# Designing a minibinder against a DUF1579 domain-containing protein

The target is a DUF1579 domain-containing protein from Planctomycetota.

Target sequence: MDDKFNQLEQDSRFPSGKWTGFFVQKNPPLGKQWMDLQCVFEKGIITASGNDIVGAFTFKGHYDIATGKCSWSKLYTGNHPVFYEGYNEGKGIWGTWLIEDKANAITLKGGFHIWPEGMLVSEDDDLVAELELPANNGSFKKPEMIPAKA

Starting binder: MLKEEAKEVFKFFREEREYIEENFPNMAEIAKKIEEEIDAEDFEDKIFYVRSPSGRLYELSPEEAINLLNFLEVLRELKKREQ

In silico complex, binder last:
């Protein structure tokens, strides 16, 4: 019938369409900042367009149905990308976001959780804390990134 | 100090004003609201409201608002250094 529908992801964890969620950082606090998204999942590729309080952005990256692992770059127009990495275990995609520039000793890291619009998702402080601490560094303070210094 | 962090971010927003107003109007609005209130004695008790394009109303503490502005500054400065 229509090849477009056969090309979109069929795994129920990755429905193309409207998604919602948030990103967060506790230290320094950025608040819990909601995102509205239009996502496409197709042949292992994630693309999306969306908005949050900062502005309009796009996603481009990958998902793996065998493992549930996802990764993408989030790009606000004319800016350095924010790297997102996470997992989908059936309650949307959750994980961490990262801004890193080793040359300037800059590291900002936080958590996120996005899910298909209409999905019931628990608001749990423990879940948010887990999203911010996936590895050994934990929450980050705002770096001294003010300009062109070591 | 929060006020000193704000002053550094205001410099960025002033220097890139046209770009930010064109591409990040919510952030421009936040910067303007903070700048209008920064010298108030009760600044740290203020609440800043910004409405997103989707109609969501965000309520921001001064610290959250300033840190969000700095978040955009970081991304923009890194992009400029790549060029």
């Amino acid at each position: 019938m229509d090849d477009k529908f056969n090309q979109l992801e069929q795994d129920s964890r990755f429905p193309s369409g409207k998604w919602t969620g948030f990103f967060v950082q506790k230290n320094p606090p950025l608040g819990k900042q909601w995102m509205d998204l239009q996502c496409v999942f197709e042949k292992g590729i994630i693309t999306a367009s969306g908005n949050d309080i900062v502005g309009a952005f796009t996603f481009k990256g990958h998902y793996d149905i065998a493992t549930g692992k996802c990764s993408w770059s989030k790009l606000y127009t004319g800016n350095h990308p924010v790297f997102y990495e996470g997992y989908n275990e059936g309650k949307g995609i959750w994980g961490t976001w990262l801004i890193e520039d080793k040359a300037n000793a800059i590291t900002l890291k936080g958590g996120f959780h996005i899910w298909p619009e209409g999905m019931l998702v628990s608001e749990d402080d423990d879940l948010v804390a887990e999203l911010e601490l996936p590895a050994n560094n934990g929450s980050f303070k705002k770096p001294e990134m003010i300009p062109a210094k070591a | 100090m929060l006020k000193e962090e704000a002053k550094e971010v205001f410099k960025f927003f002033r220097e890139e004003r046209e770009y930010i107003e064109e591409n990040f109007p919510n952030m421009a609005e936040i910067a303007k609201k903070i700048e209008e209130e920064i010298d108030a004695e009760d600044f740290e008790d203020k609440i800043f409201y910004v409405r997103s394009p989707s109609g969501r109303l965000y309520e921001l503490s001064p610290e959250e608002a300033i840190n969000l502005l700095n978040f955009l500054e970081v991304l923009r400065e890194l992009k400029k250094r790549e060029q």

All structures and binding effects described here are predicted by computation, and none has been measured.

## 1. Met27Ile and Tyr58Ile

Substituting Met27Ile and Tyr58Ile in the binder leaves the modelled interaction about as strong as before. In helix 2, isoleucine takes over methionine's contact with target Val54. In strand 2, Tyr58 lies against target Gln33, Trp34 and Ile53 and hydrogen-bonds to the Trp34 backbone, whereas the shorter Ile58 only grazes Gln33 and Ile53. New contacts from binder Pro53 to target Asn51 and Asp52 may compensate. The starting design remains the running best.

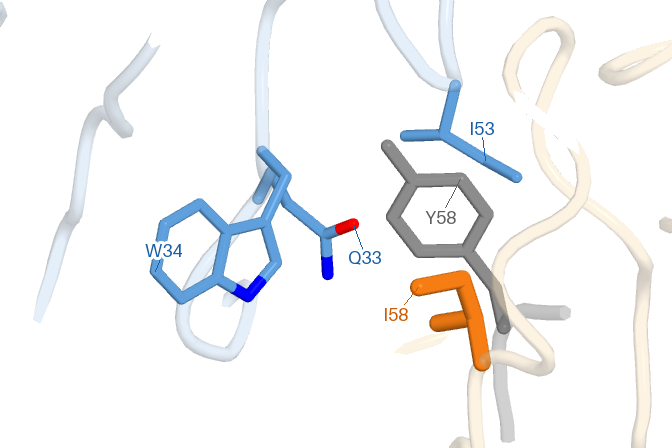
Tyr58Ile beside target Gln33, Trp34 and Ile53, with the old side chain in gray, the new one in orange and target residues in blue. Each close-up shows one of several predicted models, with close polar atoms joined by dashes; the text counts only contacts that most of the models share.

## 2. Leu75Trp and Arg81Asp

Leu75Trp and Arg81Asp, both in helix 3, bring a large predicted loss. The variant cannot be placed reliably on the target. In the running best, Leu75 nestles among target Tyr76, Asn79, His80, Val82 and Ile99, where tryptophan may be too bulky. Asp81 replaces an arginine that hydrogen-bonds to target Asn104, and it could be repelled by nearby target Asp101. Both substitutions are dropped.

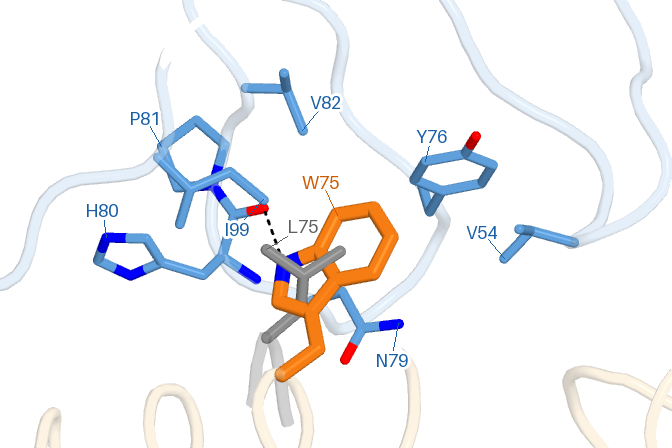
Leu75Trp among target Val54, Tyr76, Asn79, His80, Pro81, Val82 and Ile99.

## 3. Glu5Lys and Asn67Tyr

With Glu5Lys and Asn67Tyr, the modelled interaction gets weaker. Binder position 5, in helix 1, makes no lasting contact either way. In helix 3, Asn67 hydrogen-bonds to the backbone of target Pro29. Tyrosine trades that bond for contact along the target's Pro28–Leu30 loop, while binder Glu63 and Glu64 lose touch with Pro29. The pair is discarded.

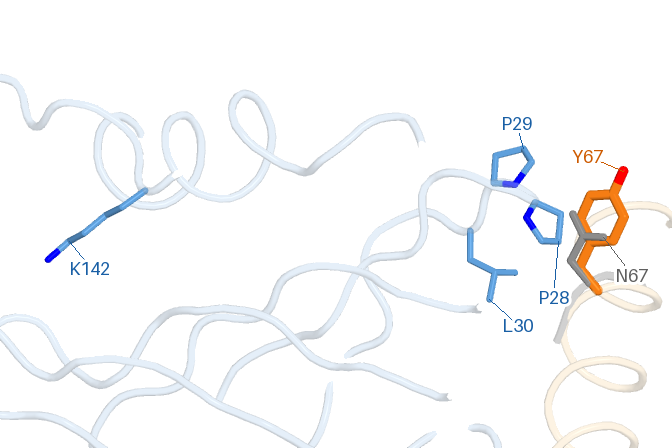
Asn67Tyr near target Pro28, Pro29, Leu30 and Lys142.

## 4. Met27Leu and Leu78Met

Met27Leu and Leu78Met give a predicted gain. Leu27 keeps the contact with target Val54. In helix 3, Leu78 touches target His80 and Asp101, and the longer, more flexible methionine also reaches Ile99 and Glu100. That reach is a plausible source of the gain, although the two substitutions are not separated here. Both are carried forward in the new running best.

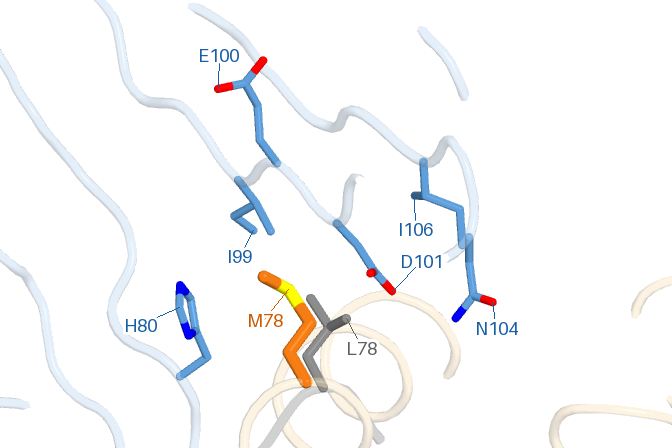
Leu78Met beside target His80, Ile99, Glu100, Asp101, Asn104 and Ile106.

## 5. Pro53Thr and Glu64Phe

Pro53Thr with Glu64Phe produces a predicted loss. In the binder's loop, threonine exchanges proline's contact with target Gly55 for a hydrogen bond to target Asn51. In helix 3, Phe64 covers target Pro29, Leu30 and Gly31, where glutamate meets only Leu30. These additions come with a loss of contact between binder Tyr58 and target Trp34, and between binder Asn67 and target Pro29, which may outweigh them. Neither is kept.

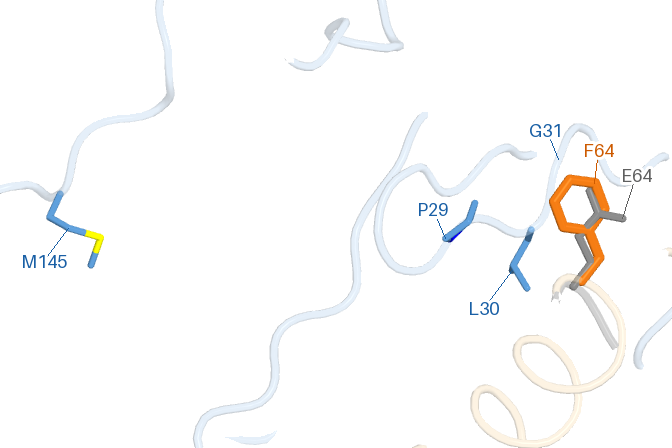
Glu64Phe next to target Pro29, Leu30, Gly31 and Met145.

## 6. Asn67Tyr and Met78Leu

The modelled interaction gets much weaker under Asn67Tyr and Met78Leu. Tyr67 touches target Pro28, Leu30 and Phe140 but lacks asparagine's bond to the Pro29 backbone. Leu78 retains target His80 and Asp101 and picks up Met145, while letting go of Ile99 and Glu100. The lost bond and the shorter reach could both contribute, and the running best stands.

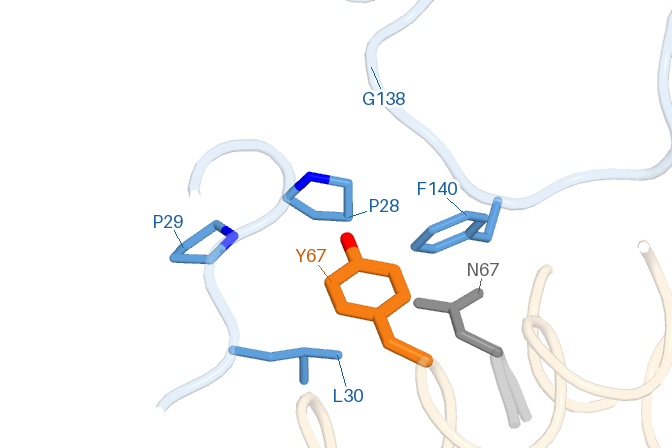
Asn67Tyr with target Pro28, Pro29, Leu30, Gly138 and Phe140.

## 7. Leu27Ile and Leu68Lys

Leu27Ile and Leu68Lys lead to a large predicted loss. No dependable binding arrangement emerges. In the running best, Leu27 meets target Val54, and Leu68 in helix 3 rests on target Ile53 and Val54. Since Ile27 is tolerated in step 1, the likelier cause is placing a charged lysine against this hydrophobic patch. Both leucines stay.

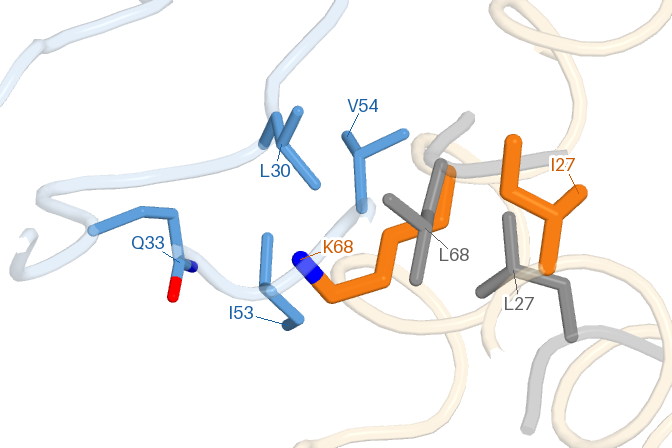
Leu68Lys and Leu27Ile, laid onto the earlier design's pose, with target Leu30, Gln33, Ile53 and Val54.

## 8. Asn26Asp and Met78Leu

Combining Asn26Asp with Met78Leu sharply weakens the modelled interaction. Asn26, in helix 2, hydrogen-bonds to the backbone of target Ile53 and Val54. Aspartate has no amide hydrogens to offer backbone carbonyls, which may be why it only brushes Ile53. Leu78 again misses target Ile99 and Glu100. Met78Leu has now featured in two large predicted losses, though never alone. This pair is set aside.

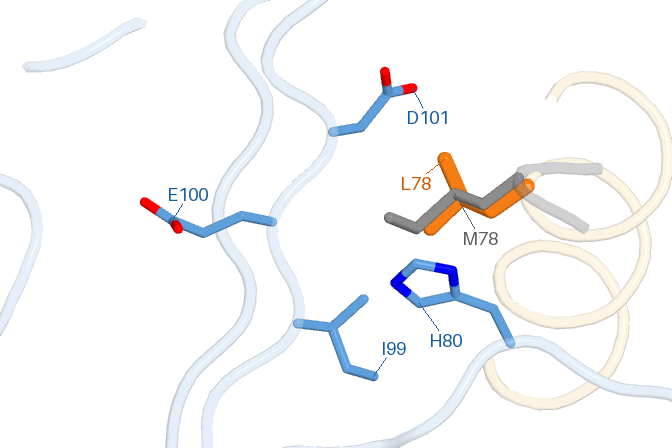
Met78Leu facing target His80, Ile99, Glu100 and Asp101.

## 9. Pro53Ala and Asn67Tyr

Pro53Ala and Asn67Tyr make little difference to predicted binding. Ala53 gives up proline's contact with target Gly55. Tyr67 loses the bond to target Pro29, but this time forms one to target Gln25 while touching Pro28, Leu30 and Phe140. Tyrosine can therefore be accommodated here, so it need not account for the losses in steps 3 and 6. The running best is unchanged.

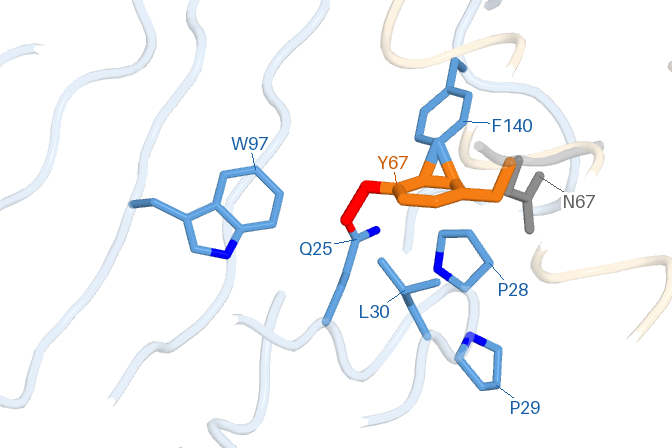
Asn67Tyr among target Gln25, Pro28, Pro29, Leu30, Trp97 and Phe140.

## 10. Tyr58Phe and Glu64Val

With Tyr58Phe and Glu64Val, the modelled interaction holds roughly level. Phe58 stays against target Asp52 and Ile53 but, lacking a hydroxyl, loses the bonds to the Trp34 and Ile53 backbones. Val64 extends glutamate's contact with target Leu30 to Pro29 and Gly31. Together with step 1, this suggests that Tyr58's hydrogen bonds are replaceable. Neither substitution is adopted.

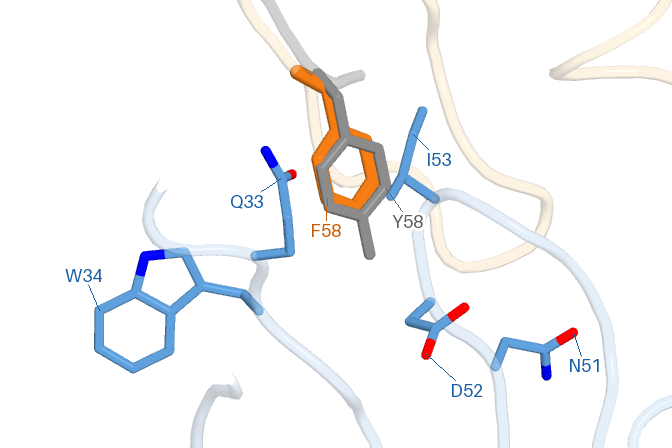
Tyr58Phe beside target Gln33, Trp34, Asn51, Asp52 and Ile53.

## 11. Lys46Glu and Arg81Tyr

A large predicted loss follows Lys46Glu and Arg81Tyr. Binder position 46, in a loop, has no consistent target contact as either residue. Arg81 forms a salt bridge with target Asp101 in the running best, whereas the uncharged tyrosine only skims Asp101, Ala103 and Asn104. The missing charge pair is the most direct explanation, though Glu46 could act indirectly. Both are dropped.

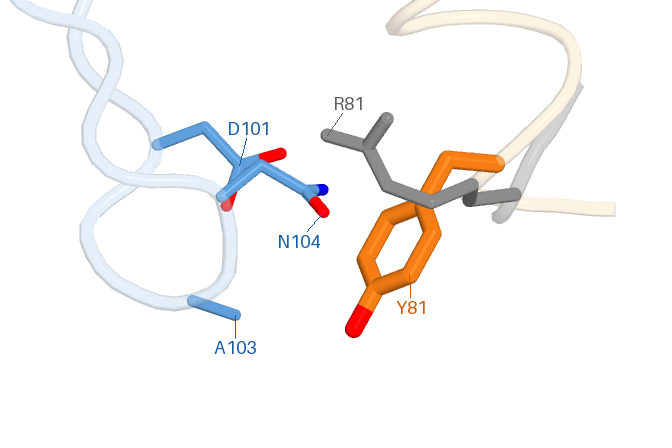
Arg81Tyr near target Asp101, Ala103 and Asn104.

## 12. Ser54Tyr and Leu68Trp

Ser54Tyr and Leu68Trp make the modelled interaction far weaker. The binder's position becomes too uncertain to assign new contacts. One large ring replaces a small loop serine beside target Asn51, and another replaces the leucine on target Ile53 and Val54. Crowding at either site is plausible, and the variant is not retained.

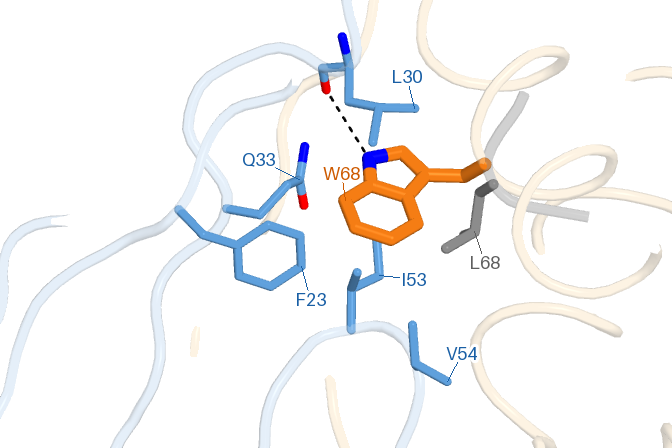
Leu68Trp with target Phe23, Leu30, Gln33, Ile53 and Val54.

## 13. Tyr19His and Asn67Lys

Tyr19His with Asn67Lys results in a large predicted loss. From helix 1, Tyr19 hydrogen-bonds to target Asn79 and to the backbone of Thr77 and Gly78. The shorter histidine still touches Gly78 but makes none of these bonds. Lys67 keeps contact with target Pro28 and loses the bond to Pro29. Polar anchors thus disappear from two separate target loops, and either loss could matter. The running best keeps both original residues.

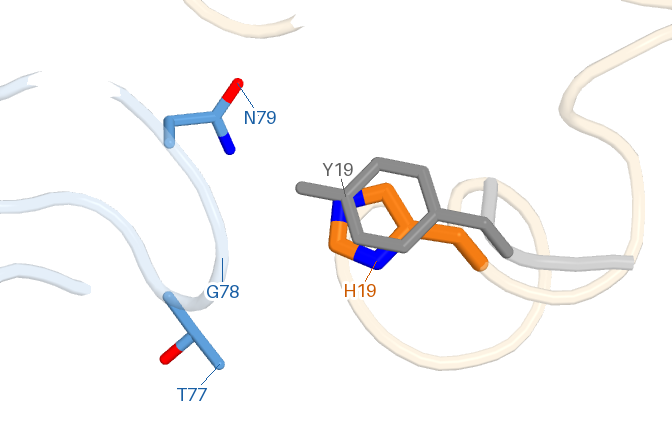
Tyr19His beside target Thr77, Gly78 and Asn79.

## 14. Leu72His and Leu75Tyr

Under Leu72His and Leu75Tyr, the modelled interaction gets much weaker. The prediction does not settle on a credible complex. Both sites are in helix 3, where Leu72 makes only glancing contact with target Asn79 and Leu75 fills the site around target Tyr76, Val82 and Ile99. The resemblance to step 2 suggests little room for a large ring at 75, although both variants carry a second change. The pair is discarded.

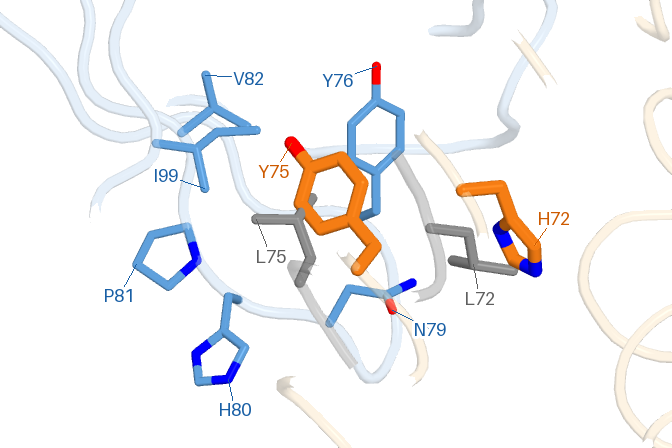
Leu75Tyr and Leu72His with target Tyr76, Asn79, His80, Pro81, Val82 and Ile99.

## 15. Lys46Phe and Arg76Thr

Lys46Phe and Arg76Thr cause a large predicted loss. The binder sits differently, with Phe46 meeting target Pro147, Ala148 and Lys149, where lysine has no regular partner. In helix 3, Thr76 loses arginine's hydrogen bonds with target Gly78 and Asn79, and binder Tyr19 gives up its bonds to target Thr77 and Asn79. The new contact at the target's tail appears to be poor compensation. Neither substitution goes forward.

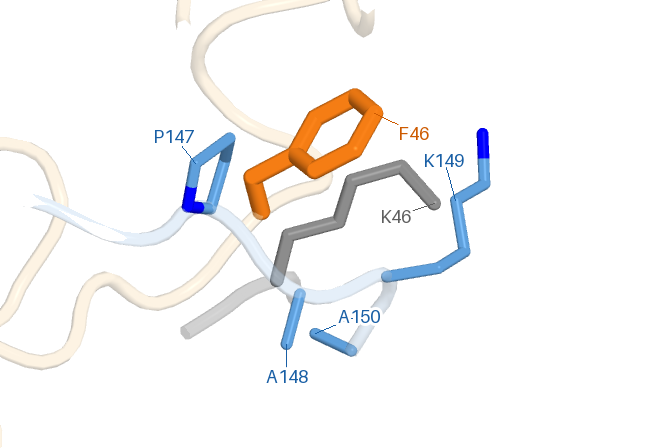
Lys46Phe near target Pro147, Ala148, Lys149 and Ala150, with the old binder laid onto the new pose.

## 16. Phe24His and Ser54Gln

With Phe24His and Ser54Gln, the modelled interaction gets stronger. Phe24, in the loop after helix 1, lies against target Val54 and Tyr76. Histidine instead hydrogen-bonds to the Val54 backbone and to target Asn79, linking two target loops, and binder Asn26 gains a bond to the backbone of target Asp52. Gln54 keeps serine's contact with target Asn51. The new bonds suggest that a polar ring suits position 24, but glutamine may share the credit. Both enter the running best.

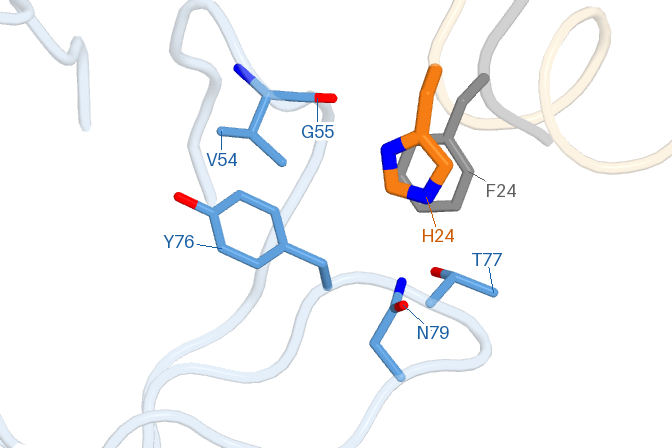
Phe24His among target Val54, Gly55, Tyr76, Thr77 and Asn79.

## 17. Gln54Val and Glu82Lys

Gln54Val and Glu82Lys yield a predicted loss. Val54 still touches target Asn51. At the end of helix 3, Lys82 stays against target His80 but lacks glutamate's hydrogen bond to it, and binder Asn26 loses its bond to target Asp52. Those missing bonds may explain the result, and both substitutions are dropped.

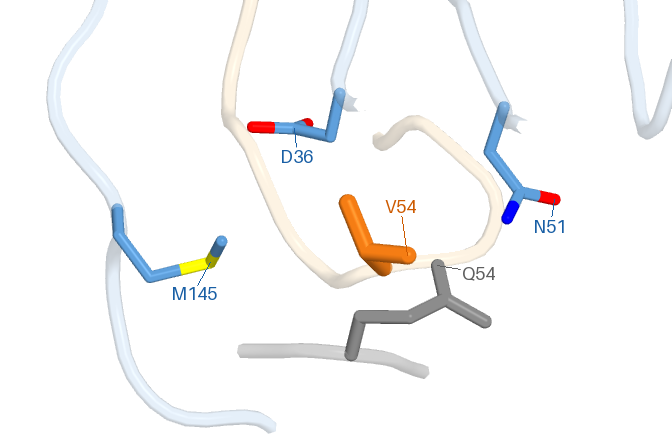
Gln54Val near target Asp36, Asn51 and Met145.

## The final design

The best design overall comes from step 16 and carries Phe24His, Met27Leu, Ser54Gln and Leu78Met. It shows a large predicted gain over the start, and its interface is modelled with confidence.

Final binder: MLKEEAKEVFKFFREEREYIEENHPNLAEIAKKIEEEIDAEDFEDKIFYVRSPQGRLYELSPEEAINLLNFLEVLREMKKREQ

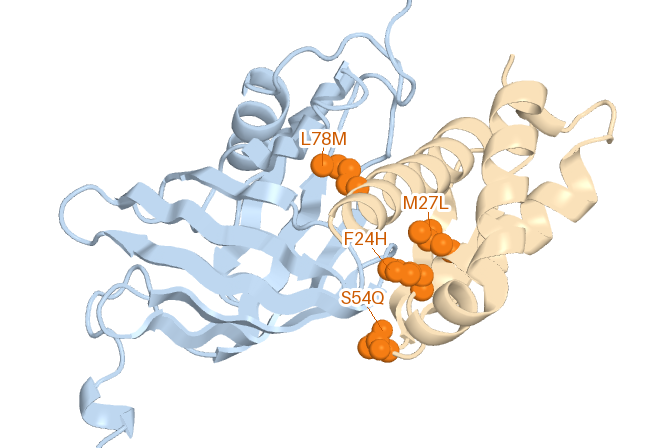
The final complex, with the target in pale blue, the binder in pale orange and side chains that differ from the start as orange spheres.

## What this target wants from a binder

The predictions favor a hydrophobic core carried mostly by helix 3. Binder Leu68 and Phe71, helped by Leu27, cover target Leu30, Ile53, Val54, Trp97 and Ile99, while Leu75 fits beside target Tyr76 and Val82. Methionine is favored at binder position 78, although its extra reach to target Ile99 and Glu100 does not persist in the final model.

Around that core, the predictions favor hydrogen bonds to the target's loops. Binder Tyr19, His24 and Arg76 converge on target Thr77–Asn79, Asn26 bonds to the backbone of target Asp52 and Ile53, and Glu82 bonds to target His80. Binder Arg56 and Arg81 supply positive charges for target Asp36 and Asp101, and Gln54 sits against target Asn51. Binder positions 53, 58, 64 and 67 tolerate some changes, with no predicted gain.

Since every substitution is tested with a partner, the cautions are inferences. The predictions disfavor large aromatic side chains at binder positions 68 and 75, a charge at 68, aspartate at 26, shorter residues at 19 and 76, and removal of the positive charge at 81.